Editing a minibinder against a molybdenum cofactor carrier

The target was the molybdenum cofactor carrier from a Bacteroidota bacterium.

Target sequence: MTLKKIISGGQSGVDRAALDVALKYNISCGGWCPKGRRAEDGPIEERYPLQEAEDEKYETRTRLNVLSSDATLILFQTVPDKGTILTKELTKACAKPLLEVDLKESWKYTLQKTMGWLENHQVKTLNIAGPRESNSPGVYSTAFRFLERLVTFDIN

Starting binder: DELEDFLERYFKRYFSDEELELLREFIEQRQKEKGGSLNREELEEAYAEFLIEQLEKEEEEEDRRRRR

A model of the two together, with the target as the first chain:
Amino acid sequence: MTLKKIISGGQSGVDRAALDVALKYNISCGGWCPKGRRAEDGPIEERYPLQEAEDEKYETRTRLNVLSSDATLILFQTVPDKGTILTKELTKACAKPLLEVDLKESWKYTLQKTMGWLENHQVKTLNIAGPRESNSPGVYSTAFRFLERLVTFDIN
Amino acid sequence: DELEDFLERYFKRYFSDEELELLREFIEQRQKEKGGSLNREELEEAYAEFLIEQLEKEEEEEDRRRRR
């Protein structure tokens, strides 16, 4: 696996799952969060090594995370929320590789597709995005399990 | 025409009928201000602006509820 770093915006849901998986498996992590470490469940805990953007707007740190990465992986359950759709549009505008994974689809094929995509684009720093927990209840747990399998895919 | 194709192609999966109507009104206002139809690139720009505006409104309401 060529992946060296995972970044996200630190929001509840997919963002937090990405950081927690990175911490659990000793993968370098980081990313940009809003000024004041803003998230829907309160200020993001200091243990997450995030850098604060210049303002409190979620879009500002989303743009920075897209620009600071080699590629963006979007995880969602059936339908992404507006913030996730904005991430998609910003990634396209920046001409960066984008992969969208519906976590409700078969993981046998989606894990293989994701690994191949990471390899084809030689992704070292991966931005991971998706809905916040309130907009997609259960997405944190599902994204955590998917990402866990992704980062341990070649170990077994 | 081009607006309707854009809405059908990009939005039916992601938005409620109410949200699609708000987006349509947003784009139609932009077309009136321009004095003509938006091309694909202009439609995508307007779409991103609409998303930003909607998210900012949600963020402002979130902030007000937190203070009450």
């Amino acid at each position: 696996m060529t992946l060296k770093k995972i970044i996200s915006g630190g929001q509840s849901g997919v963002d937090r799952a990405a950081l927690d998986v990175a911490l659990k498996y000793n993968i370098s992590c980081g990313g940009w969060c809003p000024k004041g470490r803003r998230a829907e469940d309160g200020p993001i805990e200091e243990r997450y090594p995030l850098q604060e953007a210049e303002d409190e707007k979620y879009e500002t740190r989303t743009r920075l995370n897209v620009l600071s990465s080699d590629a963006t992986l979007i995880l969602f359950q059936t339908v992404p929320d507006k913030g996730t759709i904005l991430t998609k549009e910003l990634t396209k505008a920046c001409a960066k590789p984008l992969l969208e994974v519906d976590l409700k689809e078969s993981w046998k094929y989606t894990l293989q597709k994701t690994m191949g995509w990471l390899e084809n684009h030689q992704v070292k720093t991966l931005n991971i995005a998706g809905p916040r927990e309130s907009n997609s209840p259960g997405v944190y747990s599902t994204a955590f399990r998917f990402l866990e399998r992704l980062v341990t895919f070649d170990i077994n | 025409d081009e607006l309707e194709d854009f809405l059908e192609r990009y939005f039916k999966r992601y938005f409620s009928d109410e949200e699609l109507e708000l987006l349509r009104e947003f784009i139609e206002q932009r077309q009136k201000e321009k004095g003509g139809s938006l091309n694909r690139e202009e439609l995508e720009e307007a779409y991103a602006e609409f998303l930003i505006e909607q998210l900012e409104k949600e963020e402002e309401e979130e902030d007000r509820r937190r203070r009450r």

Every structure and outcome here reflects a computed view of the interface, and none was measured in a laboratory.

Step one put glycine in place of the binder's Tyr14 and asparagine in place of Glu56. The starting design, the first template, had no reliable docking, so neither residue had assignable contacts. The variant ranked worse. It was equally unsettled on the target, leaving no contacts to explain the drop.

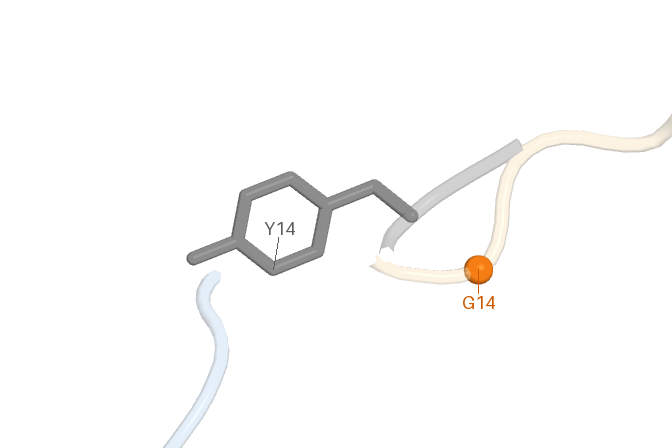
Glycine in place of Tyr14, with the old binder laid onto the new pose, old side chains gray, new ones orange and blue reserved for target residues, none close enough to draw here. These views use one predicted model apiece and draw its polar contacts as dashes; a bond that most other predictions lack is treated as absent in the text.

Step two placed phenylalanine at both Leu55 and Asp63 in the binder's third helix, again with no known partners. This underperformed in silico, and the added aromatic surface brought no dependable pose.

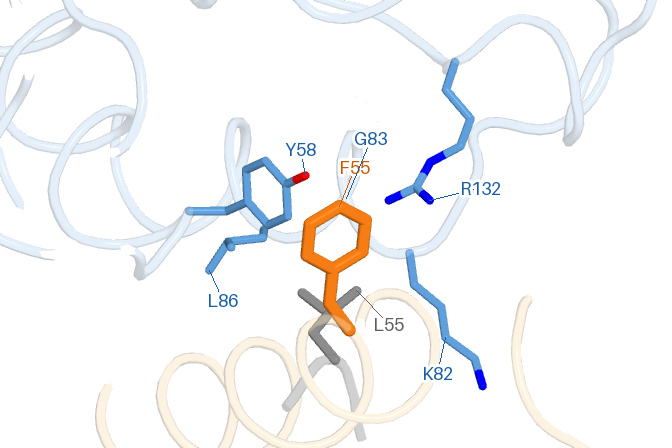
Phenylalanine in place of Leu55, with target Tyr58, Lys82, Gly83, Leu86 and Arg132.

Step three tried lysine in place of Arg13, proline in place of Glu19 and leucine in place of Glu58, none with established contacts. It scored below the template. Proline can disturb a helix, but with the docking still uncertain, the cause stayed open.

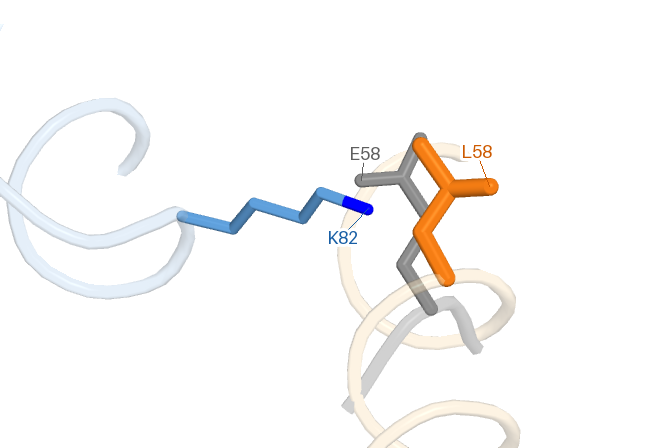
Leucine in place of Glu58 near target Lys82, with the old binder laid onto the new pose.

Step four put arginine in place of Glu44, isoleucine in place of Ala48 and aspartate in place of Glu59, all on the still unplaced third helix. The variant ranked better and became the template. A credible pose now appeared: Ile48 packed against target Glu89, Arg44 grazed target Glu89 and Lys92, and Asp59 lay against target Tyr58 and formed a salt bridge with target Arg132. A larger hydrophobic side chain and better matched charges may have seated the helix, though no edit could be credited alone.

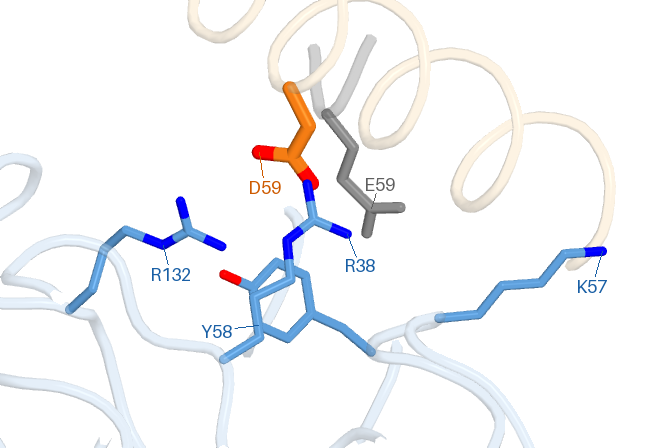
Aspartate in place of Glu59, with target Arg38, Lys57, Tyr58 and Arg132.

Step five brought aspartate in place of Glu4 and tryptophan in place of Phe50, neither of which had touched the target consistently. The pair was predicted to be advantageous and was carried forward. The new residues made no lasting contact either, so any benefit presumably came through the binder's own fold.

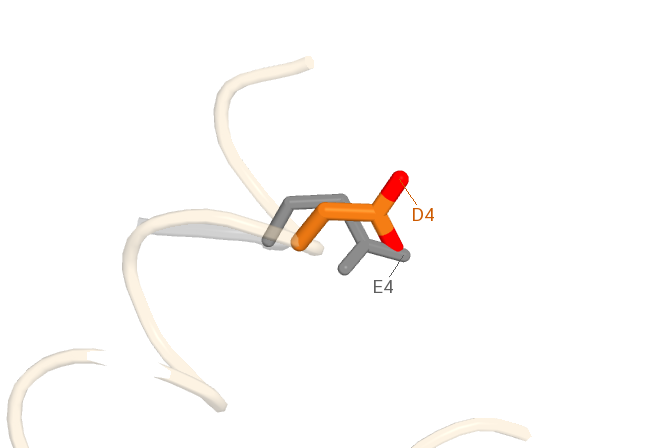
Aspartate in place of Glu4, with no target residue close enough to draw.

Step six used glutamine in place of Leu51, arginine in place of Leu55 and leucine in place of Glu62. Leu51 had rested on target Ile85 and Leu86, Leu55 on target Lys82, Gly83 and Leu86, and Glu62 had paired with target Arg132. The result ranked far worse, and the docking became uncertain. Polar groups were probably costly on that hydrophobic patch, and arginine may also have been repelled by target Lys82.

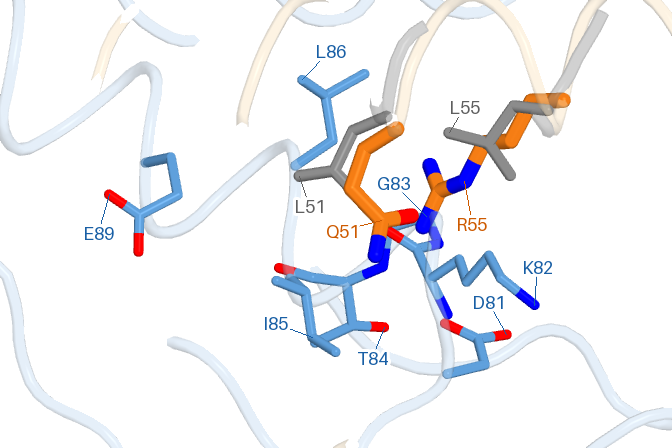
Arginine in place of Leu55 and glutamine in place of Leu51, laid onto the earlier pose near target Lys82, Ile85 and Leu86.

In step seven, glutamine went in place of Glu19, methionine in place of Ile52 and aspartate in place of Glu62. The glutamates had formed salt bridges with target Lys82 and Arg132, respectively, while Ile52 packed on target Glu59 and Leu86. This scored far below the template, with no trustworthy pose. Each edit looked mild, but a lost charge, a more flexible side chain and a shorter acid could together have loosened the fit.

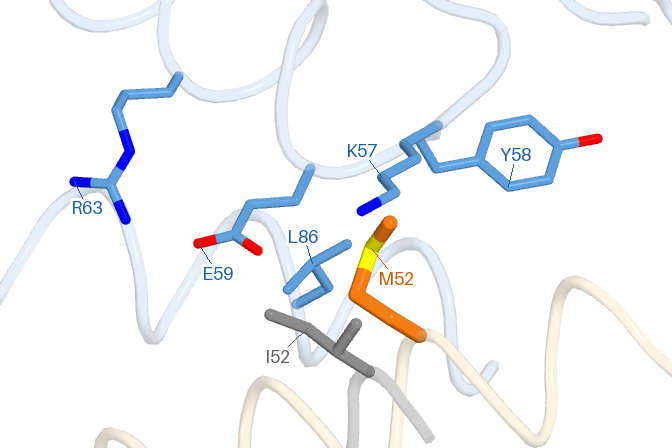
Methionine in place of Ile52, with target Lys57, Tyr58, Glu59 and Leu86.

Step eight set phenylalanine in place of Gln54, which lay against target Lys82, and histidine in place of Asp59, the partner of target Tyr58 and Arg132. The edits were predicted to be tolerated, ranking about level, and the template stayed. Both new residues kept the packing, but the bridge to Arg132 went. Elsewhere, binder Glu56 gained packing on target Lys57, while binder Glu58 lost its bridge to target Lys82 and binder Arg66 left target Glu40. Those bridges seemed dispensable, or their loss was offset.

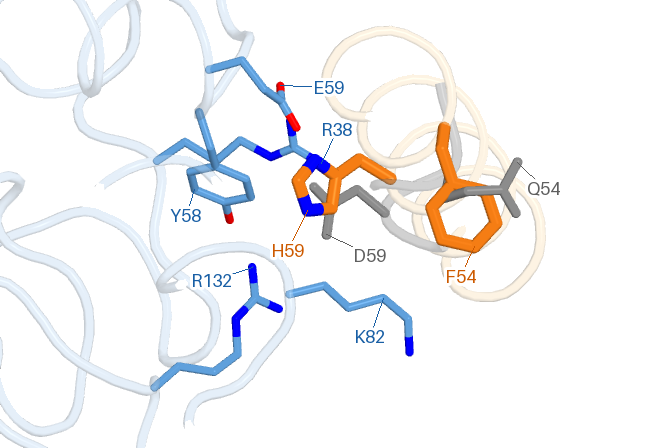
Histidine in place of Asp59 and phenylalanine in place of Gln54, with target Tyr58, Lys82 and Arg132.

Step nine put valine in place of Tyr14, which covered target Val79, Pro80 and Ile85, and tryptophan in place of Asp63, which paired with target Arg38. The variant underperformed in silico. Valine no longer reached Pro80, and tryptophan only brushed Arg38. Binder Tyr47 gained packing on target Ile85, but Arg66 again left target Glu40. Reduced coverage and the lost charge pair were both plausible causes.

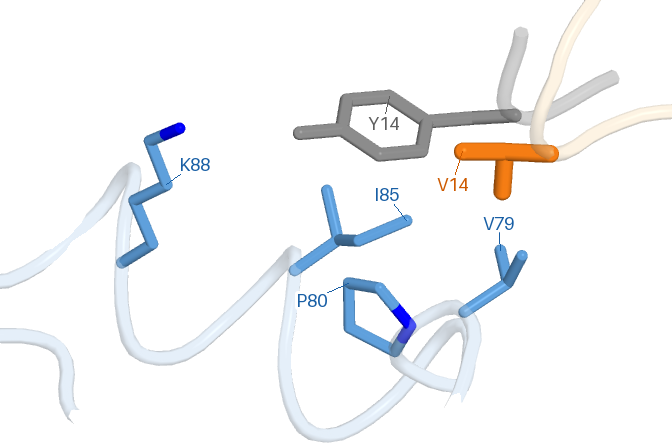
Valine in place of Tyr14, with target Val79, Pro80, Ile85 and Lys88.

Step ten combined serine in place of Ile48, phenylalanine in place of Leu51 and serine in place of Glu58. The old residues had met target Glu89, the Ile85 and Leu86 patch, and Lys82, respectively. It ranked worse and could not be placed with confidence. The serines likely gave up packing and charge, while a rigid ring may have fitted poorly where leucine had sat.

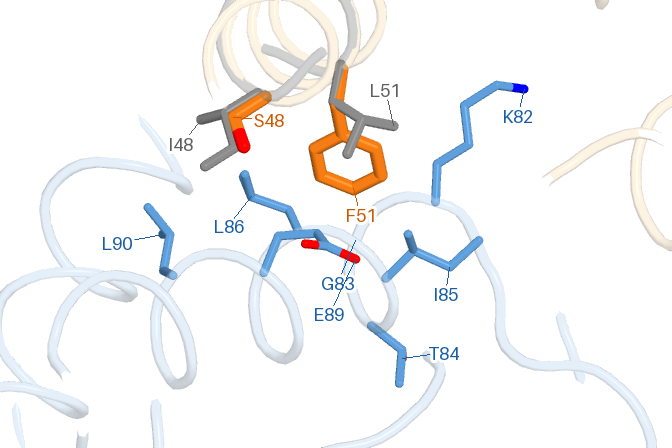
Phenylalanine in place of Leu51 and serine in place of Ile48, laid onto the earlier pose near target Ile85, Leu86 and Glu89.

Step eleven had aspartate in place of Glu19, lysine in place of Leu51 and methionine in place of Glu56. Glu19 had bridged to target Lys82, Leu51 had covered target Ile85 and Leu86, and Glu56 had paired with target Lys57 while sitting near the like charge of target Glu59. The set was predicted to be severely damaging, and no firm pose remained. Burying lysine on hydrophobic residues was a likely cost, though both salt bridges were also at stake.

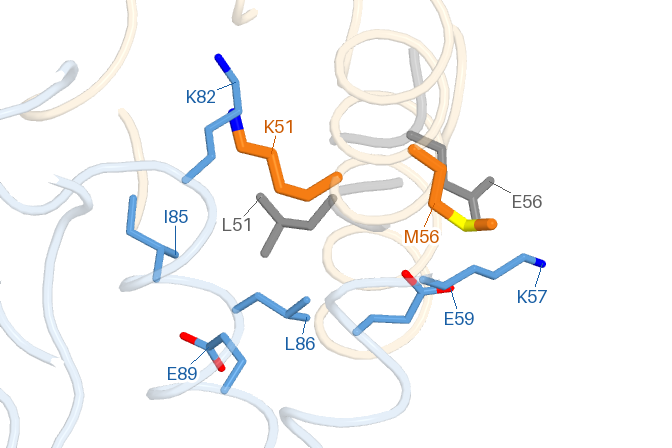
Lysine in place of Leu51 and methionine in place of Glu56, laid onto the earlier pose near target Lys57, Glu59, Ile85 and Leu86.

Step twelve tried tyrosine in place of Leu51 and asparagine in place of Ile52, neighbors that shared target Leu86 and also touched target Ile85 and Glu59, respectively. The variant ranked far worse, without a dependable docking. Glutamine, phenylalanine, lysine and tyrosine at position 51 had now all accompanied a lost pose. That suggested a need for leucine's shape as well as its hydrophobicity, although none was tested alone.

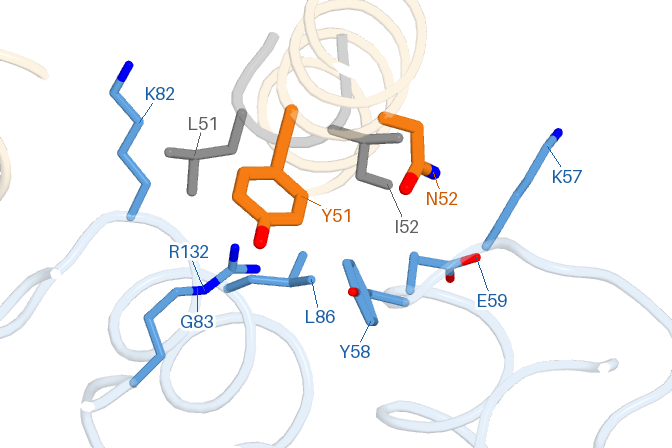
Tyrosine in place of Leu51 and asparagine in place of Ile52, with target Glu59, Lys82 and Leu86.

Step thirteen put asparagine in place of Tyr10, which had no regular partner, and isoleucine in place of Phe15, a loop residue lying on target Lys82. This outperformed the template in silico and replaced it. Neither new residue held a contact, but binder Arg44 now packed on target Glu89, Lys92 and Ala93, while Arg66 lost its packing on target Glu40. Trimming the rings may have let the third helix settle differently.

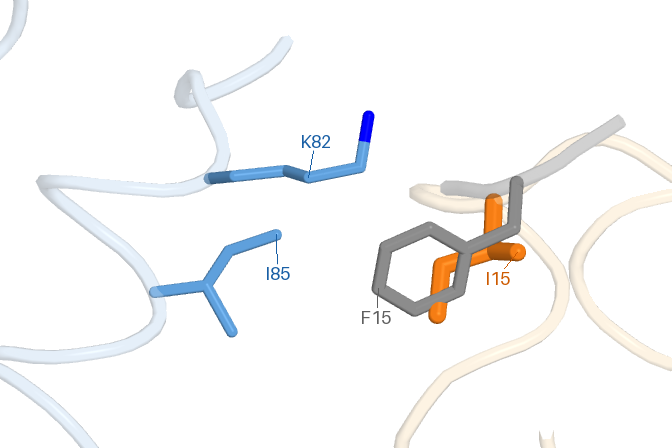
Isoleucine in place of Phe15, with target Lys82 and Ile85.

Step fourteen brought valine in place of Glu19, lysine in place of Tyr47 and glutamate in place of Asp63. The acids had bridged to target Lys82 and Arg38, respectively, and Tyr47 had lain across target Ile85 and Glu89. It scored far below the template. Glu63 kept its bridge, and Lys47 packed and paired with Glu89, but it left Ile85, and Val19 had no stable contact. A new salt bridge apparently could not repay the lost aromatic packing and the lost pairing with Lys82.

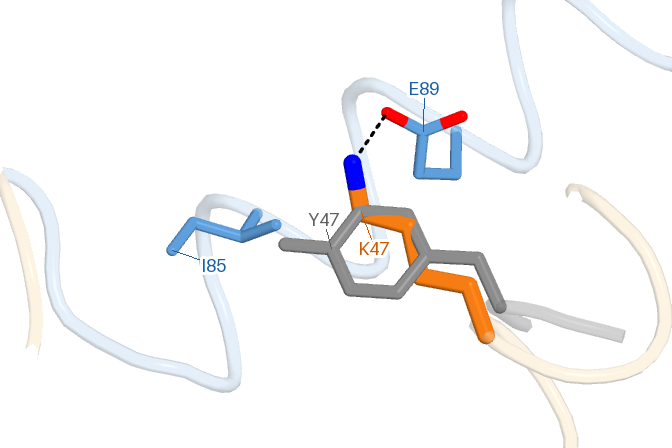
Lysine in place of Tyr47, with target Ile85 and Glu89.

Step fifteen used glutamate in place of Gln54, beside target Lys82, and glycine in place of Glu61, which made no persistent contact. The design ranked worse. Glu54 packed on the lysine without forming a salt bridge, and binder Arg44 lost its packing on target Glu89. Glycine may have weakened the helix despite making no contact itself.

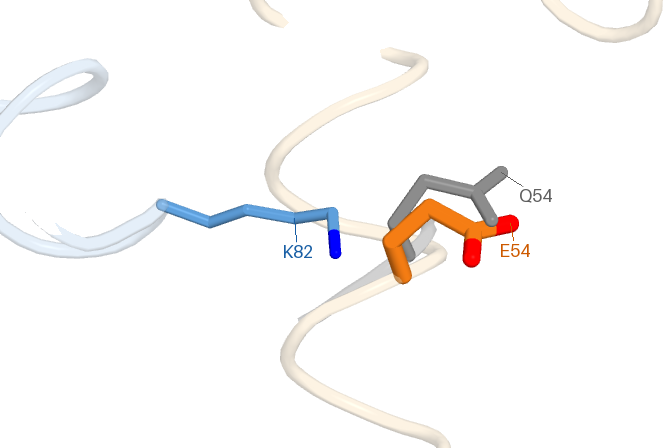
Glutamate in place of Gln54, with target Lys82.

Step sixteen placed alanine at both Glu2 and Phe11, and isoleucine in place of Leu3, all first-helix residues without steady target partners. The variant ranked far better and was kept. The new residues stayed out of steady contact too, while binder Arg44 lost packing on target Glu89 and binder Glu62 lost its bridge to target Arg132. The contacts did not explain the gain, which may have come from packing within the binder.

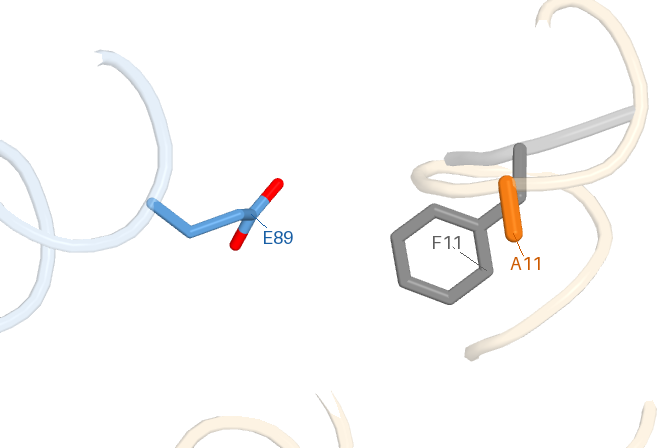
Alanine in place of Phe11, with target Glu89.

That design was the best overall, ranking far above the start with a confidently predicted interface. It carried the edits of steps four, five, thirteen and sixteen.

Final binder: DAIDDFLERNAKRYISDEELELLREFIEQRQKEKGGSLNREELREAYIEWLIEQLEKEDEEEDRRRRR

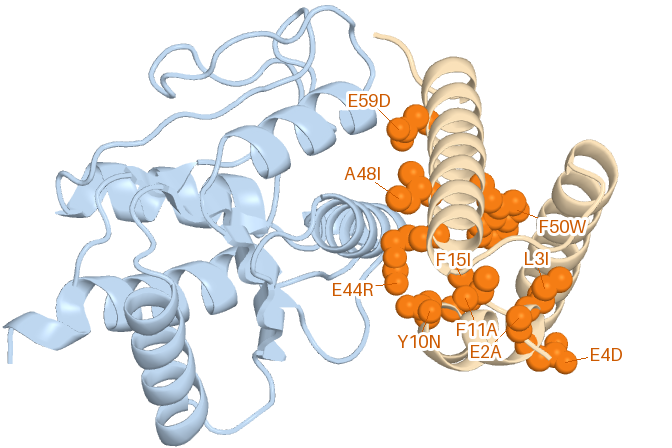
The final complex, with the target pale blue, the binder pale orange and side chains that differ from the start as orange spheres.

For this target, the predictions favor a helix with an aliphatic face, here binder Ile48, Leu51, Ile52 and Leu55, gathered around target Leu86. Tyrosines at binder positions 14 and 47 extended the cover over target Ile85, with Tyr14 also reaching target Pro80 and hydrogen bonding to target Lys88.

Around that core, they favor complementary charges: binder Glu19 and Glu58 for target Lys82, Glu56 for target Lys57, Asp59 for target Arg132, Asp63 for target Arg38, and Arg44 for target Glu89. Every variant that replaced Glu19 ranked worse, whereas positions 54 and 59 accepted rings together. Binder Asn10 added a hydrogen bond to target Lys92.

Because edits always came in groups, these preferences remain inferences. The predictions favor exploring positions away from the interface, where several gains arose, while avoiding polar or aromatic replacements in the aliphatic core, loss of the flanking tyrosines, and glycine within the long helix.